# Side-chain replacements in a nanobody against a response regulator

The target was a response regulator: MCKTLMIDDNPIEHLIMQKLFDHYEVFEDTAHTLDGSTIISFLEENHQDLSVLPDVIFLDLHMPYSGWQFLTDLEHLMPSLHKQPDVFIVSSSIDYRDKQRANEFSAVKGFISKPLPKQKLDEIVGIYLPNKIMAN

The starting nanobody, numbered sequentially along its chain: EVQLVESGGGLVQAGGSLRLSCAASGFTVGFYKMGWYRQAPGKQRVVVASILFDGSTDYANSVKGRFTISRDNAKNTVYLQMNSLKPEDTAVYYCARPTRKRGKPSFSWGQGTQVTVSS

The predicted pose of the binder on its target:
Amino acid sequence: MCKTLMIDDNPIEHLIMQKLFDHYEVFEDTAHTLDGSTIISFLEENHQDLSVLPDVIFLDLHMPYSGWQFLTDLEHLMPSLHKQPDVFIVSSSIDYRDKQRANEFSAVKGFISKPLPKQKLDEIVGIYLPNKIMAN
Amino acid sequence: EVQLVESGGGLVQAGGSLRLSCAASGFTVGFYKMGWYRQAPGKQRVVVASILFDGSTDYANSVKGRFTISRDNAKNTVYLQMNSLKPEDTAVYYCARPTRKRGKPSFSWGQGTQVTVSS
């Protein structure tokens, strides 16, 4: 079971992503929030509970509590977490400097341009749901 | 483990009010869609109201303007305020977290709470 979480301050992006997940029958029980600071608090409060800690986080960068601030705060928490999440940045940015900056964070496993393409989703599914074959 | 416990049901005269509560454990209600459902005798369980992770709400036409879904994230609890109750609102009311599993609807249900509206 892969626990997924989406952080994006735009409610429409959550609907788009969940519709994609539902269509391909992957990550259908994703947790959602508009505010990454709520997740930092949640991780601090639940750092030892493997049953609720996320495995994968889909993270937007451009938010009032920015994705960069989220990654900084997550990095400070990583040693205390009994399970470390993998972060996939999903952003409108096409700036290669943002991609290079993202690589400085050990939790970041990918940088993906919005909208999340089927092939990138298939790659992620192959890592975390290895027995799953996505519908065409 | 996911648990949902409904309370607040009872017998009430038509035109009266009740407030239902759904205490959740094993997950954070604020990160998910939550719903109130009802099942009248001999009928299918149907959605009455829902609240999304972003706080937005939706209602069945039969209850719009009379029922209000809300939540208290600090208490991990979802509420249904029912006003102007009618005999046709008589049902067992259930709280649930609707999700999907392998392309099919999947629900974590509570035990339900009976609401009976007398004329």

All structures and binding effects described here were computed from predicted interfaces, and none was measured.

## 1. Thr99→Ile

Swapped into the starting nanobody, Thr99→Ile was predicted to impair binding severely. Thr99, in CDR3, had hydrogen-bonded to the target's Asp29, and with isoleucine no reliable binding pose emerged. Both side chains are β-branched, but isoleucine is larger and has no hydroxyl, so it probably left the carboxylate facing a greasy group.

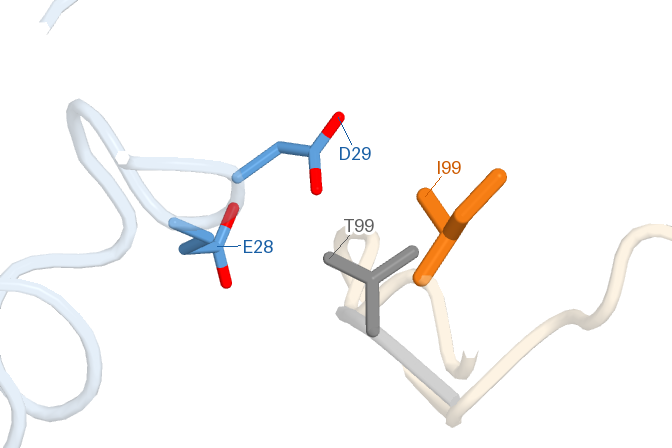
Thr99→Ile, with the old side chain in gray, the new one in orange, and target residues Glu28 and Asp29 in blue. Here and below, any dashes link polar atoms that lie close in one sampled model; the text counts only contacts that most of the models share.

## 2. Phe31→Trp

For predicted binding, Phe31→Trp was strongly detrimental. In CDR1, Phe31 had nestled against the target's Ala31, Thr33, Ile39 and Phe42, while its backbone hydrogen-bonded to that of target His32. The tryptophan design could not be placed with confidence, suggesting that this largely hydrophobic patch had little room for a bigger ring.

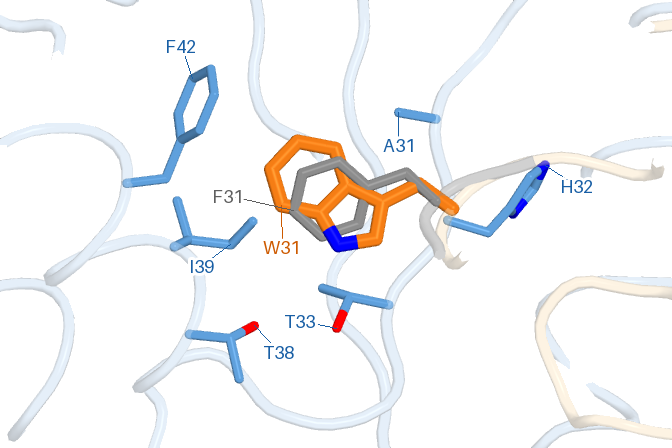
Phe31→Trp among target residues Ala31, His32, Thr33, Thr38, Ile39 and Phe42.

## 3. Phe31→Gln

Phe31→Gln was highly unfavorable for modelled binding, and the complex became uncertain. A flexible, polar amide was probably a poor substitute for a phenyl ring against the target's Ile39 and Phe42. Together with the tryptophan result, this suggested that both shape and hydrophobicity mattered.

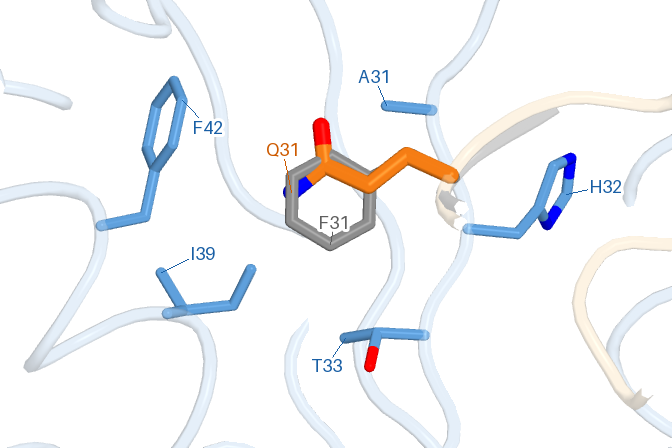
Phe31→Gln laid onto the earlier pose, near target Ala31, Thr33, Ile39 and Phe42.

## 4. Arg102→Asn

Introduced into CDR3, Arg102→Asn boosted predicted binding. Arginine had offered only a hydrogen bond from its backbone to target Glu28. Asparagine kept that and added one to target Lys132, while the binder's Thr99 gained a bond to the Glu28 backbone. A short, neutral amide plausibly suited the nearby lysine better than another positive charge. This became the working design.

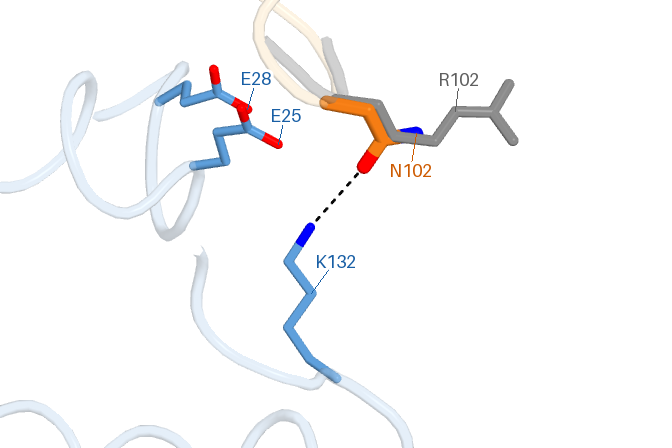
Arg102→Asn with target Glu25, Glu28 and Lys132.

## 5. Asp54→Glu

For computed binding, Asp54→Glu was roughly neutral. Asp54, in CDR2, had rested against target Leu34. The longer glutamate kept the same charge and also reached target Pro11, but the binder's Phe31 lost a contact with target Thr38. These small differences may have cancelled out, and the working design kept aspartate.

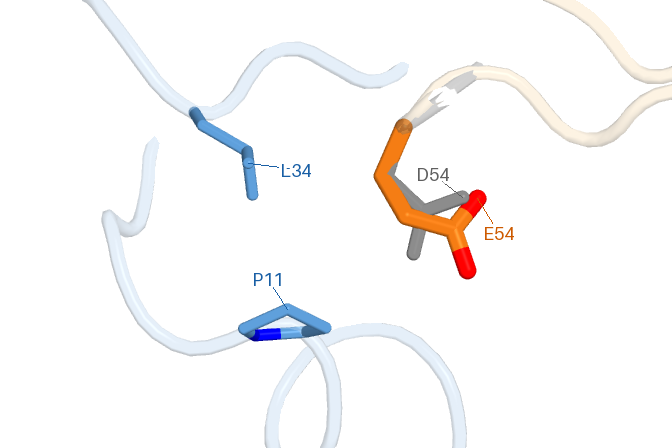
Asp54→Glu beside target Pro11 and Leu34.

## 6. Arg100→Glu

Arg100→Glu was predicted to be very unfavorable for binding. This CDR3 arginine had lain against the target's Asp22 and Glu28, forming a salt bridge with the latter. Reversing its charge left no dependable pose, most likely because the two target carboxylates repelled the new one.

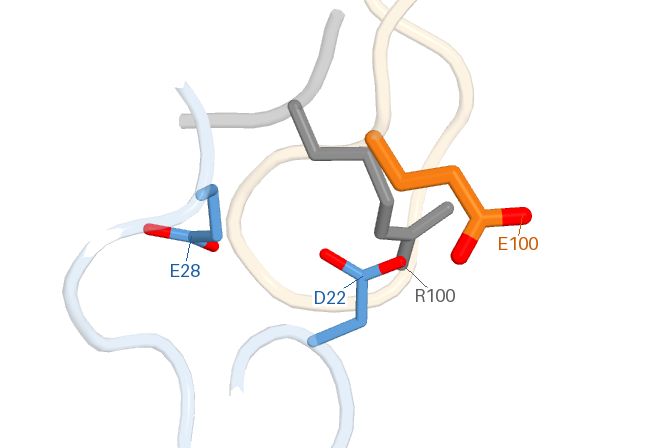
Arg100→Glu with target Asp22 and Glu28.

## 7. Gly103→Arg

Placed in the working design, Gly103→Arg sharply weakened predicted binding. The hydrogen bond from this CDR3 backbone position to target Glu28 survived, and arginine added a salt bridge with target Glu25 and a hydrogen bond to the target's His23 backbone. Meanwhile, the binder's Arg100 lost its salt bridge with Glu28. These contacts did not explain so large a drop; perhaps the loop needed glycine's conformational freedom.

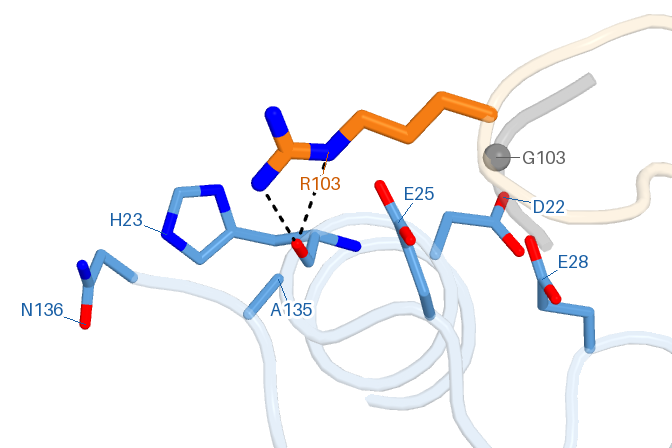
Gly103→Arg near target Asp22, His23, Glu25 and Glu28.

## 8. Tyr32→Val

For modelled binding, Tyr32→Val was severely detrimental. The CDR1 tyrosine had leaned on the target's Asp29 and Ala31, and the valine design found no convincing pose. A short, branched side chain probably could not cover the surface that the ring had.

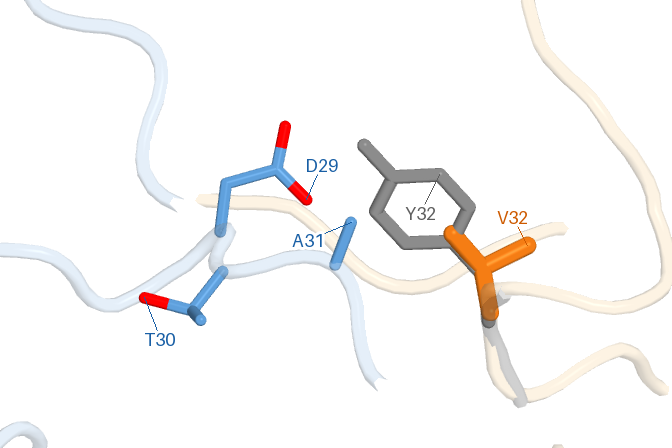
Tyr32→Val laid onto the earlier pose, beside target Asp29, Thr30 and Ala31.

## 9. Arg97→Lys

Arg97→Lys was strongly unfavorable for predicted binding. Arg97, in CDR3, had formed a salt bridge with target Asp29. Although lysine preserved the charge, the nanobody's placement became unreliable. The pairing may have depended on arginine's longer reach or its flat guanidinium group, which can donate several hydrogen bonds.

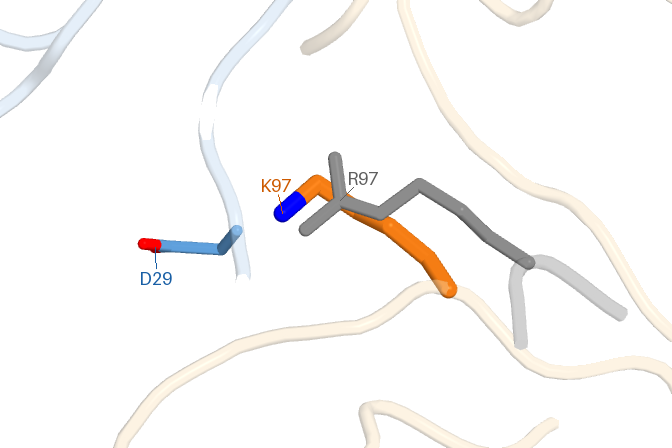
Arg97→Lys with target Asp29.

## 10. Asn102→Leu

Swapped into the working design, Asn102→Leu greatly impaired computed binding. Asparagine's bonds to target Glu28 and Lys132 disappeared, leucine made no consistent contact, and the pose shifted. The binder's Arg100 now touched target Glu25, but its Thr99 lost hydrogen bonds to target Glu28 and Asp29, and its Phe31 left target Thr38. Asparagine had apparently helped seat the loop in a way that leucine could not.

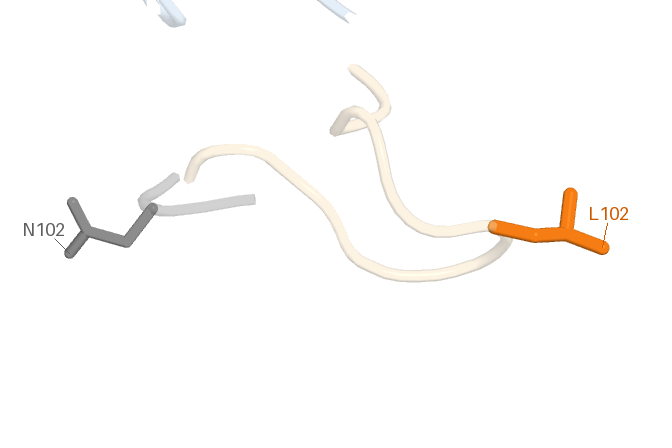
Asn102→Leu, with the old binder laid onto the new pose and no target residue close enough to draw.

## 11. Asp54→Ile

For predicted binding, Asp54→Ile was detrimental. Isoleucine kept aspartate's contact with target Leu34 and added target Pro11, just as glutamate had, so the contacts alone did not account for the decline. The position may have preferred an acidic side chain or disliked β-branching.

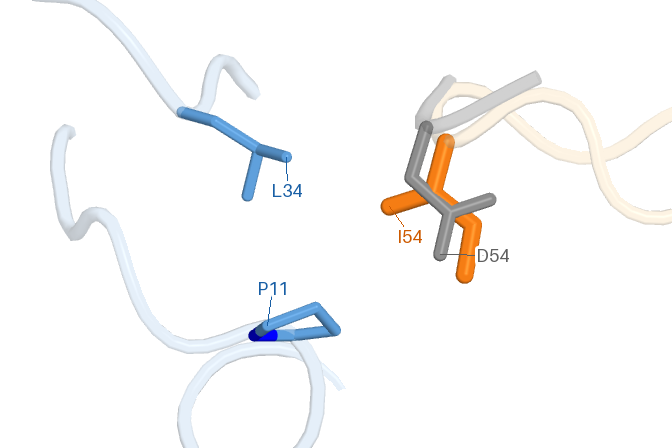
Asp54→Ile beside target Pro11 and Leu34.

## 12. Arg97→Tyr

Arg97→Tyr was computed to be highly unfavorable for binding, and no trustworthy pose emerged. A neutral aromatic ring could not reproduce arginine's salt bridge with target Asp29. Alongside the lysine design, this pointed to a need for both positive charge and suitable geometry.

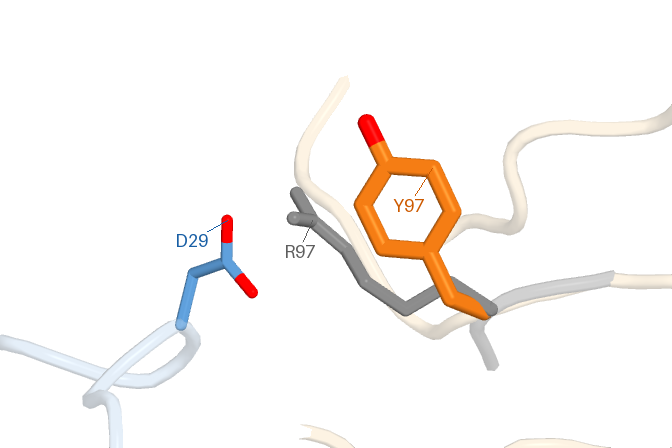
Arg97→Tyr laid onto the earlier pose, next to target Asp29.

## 13. Tyr32→Phe

In the working design, Tyr32→Phe reduced predicted binding. The ring still met the target's Asp29 and Ala31, but the binder's Phe53 lost contact with target Thr33, and its Arg100 lost the salt bridge with target Glu28. Tyrosine's hydroxyl had shown no hydrogen bond to the target, so any contribution it made may have been indirect.

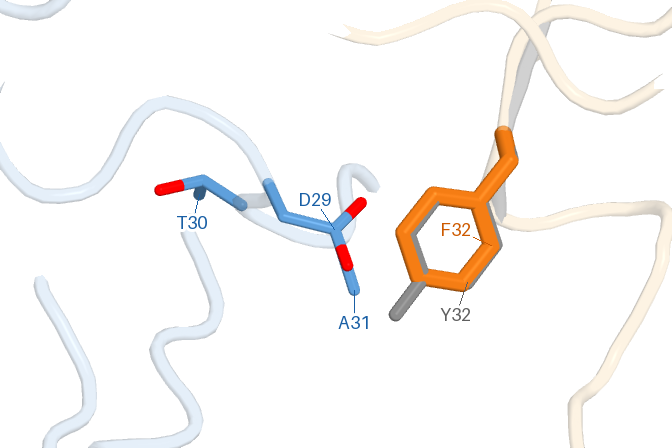
Tyr32→Phe with target Asp29, Thr30 and Ala31.

## 14. Phe53→Trp

For modelled binding, Phe53→Trp was beneficial. In CDR2, phenylalanine had touched the target's His14, His32, Thr33 and Leu34, whereas tryptophan kept only the histidines. The binder's Asp54 gained contact with target Pro11, while its Thr99 and Arg100 lost their hydrogen bond and salt bridge, respectively, to target Glu28. The gain was not obvious from these contacts, though the broader indole may have fitted the histidines better. The replacement joined Asn102 in the working design.

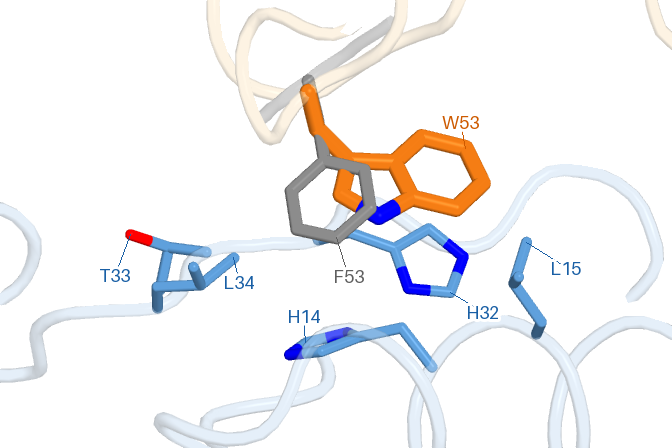
Phe53→Trp among target His14, Leu15, His32, Thr33 and Leu34.

## 15. Tyr32→Arg

Tyr32→Arg was very unfavorable for predicted binding. Arginine still touched target Ala31 and traded ring packing for a salt bridge with target Asp29. The binder's Arg100 regained its bridge to target Glu28, while its Asp54 lost contact with target Leu34. The added charge pairs apparently could not make up for the missing tyrosine.

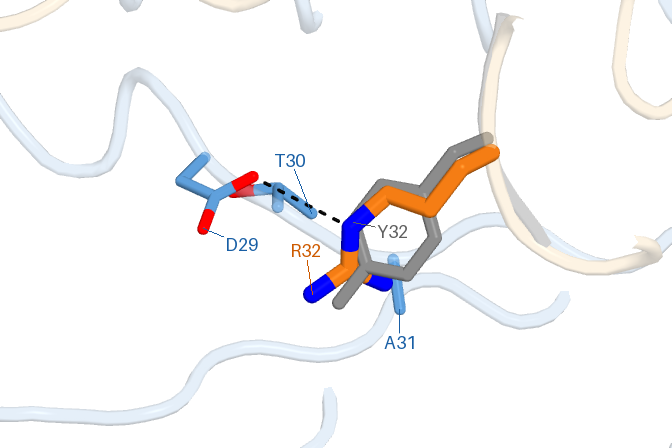
Tyr32→Arg with target Asp29, Thr30 and Ala31.

## The resulting nanobody and its lessons

The best design carried Arg102→Asn + Phe53→Trp. It had a confidently modelled interface and was predicted to bind far better than the starting nanobody.

Its sequence: EVQLVESGGGLVQAGGSLRLSCAASGFTVGFYKMGWYRQAPGKQRVVVASILWDGSTDYANSVKGRFTISRDNAKNTVYLQMNSLKPEDTAVYYCARPTRKNGKPSFSWGQGTQVTVSS

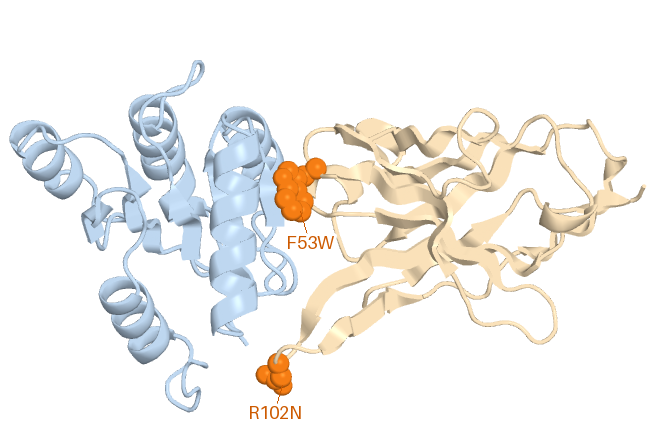
The whole complex, with the target in pale blue, the binder in pale orange, and the binder's Trp53 and Asn102 side chains as orange spheres.

The predictions favored a binder with well-fitted aromatic rings around the target's Ala31–Thr33 strand. That meant phenylalanine at binder position 31, also reaching target Ile39 and Phe42, tyrosine at 32 over target Asp29 and Ala31, and tryptophan at 53 against target His14 and His32. Either acidic residue served at binder position 54.

Along the target's acidic loop, they favored a precise polar arrangement in CDR3: Arg97 and Thr99 for target Asp29, Arg100 beside target Asp22 and Glu28, Asn102 linking target Glu28 and Lys132, and glycine at 103.

They argued against a larger or polar side chain at binder position 31, an acid at 100, and aliphatic replacements at 54, 99 or 102. Even the conservative Arg97→Lys and Tyr32→Phe cost predicted binding, as did arginines at 32 and 103 despite their new salt bridges.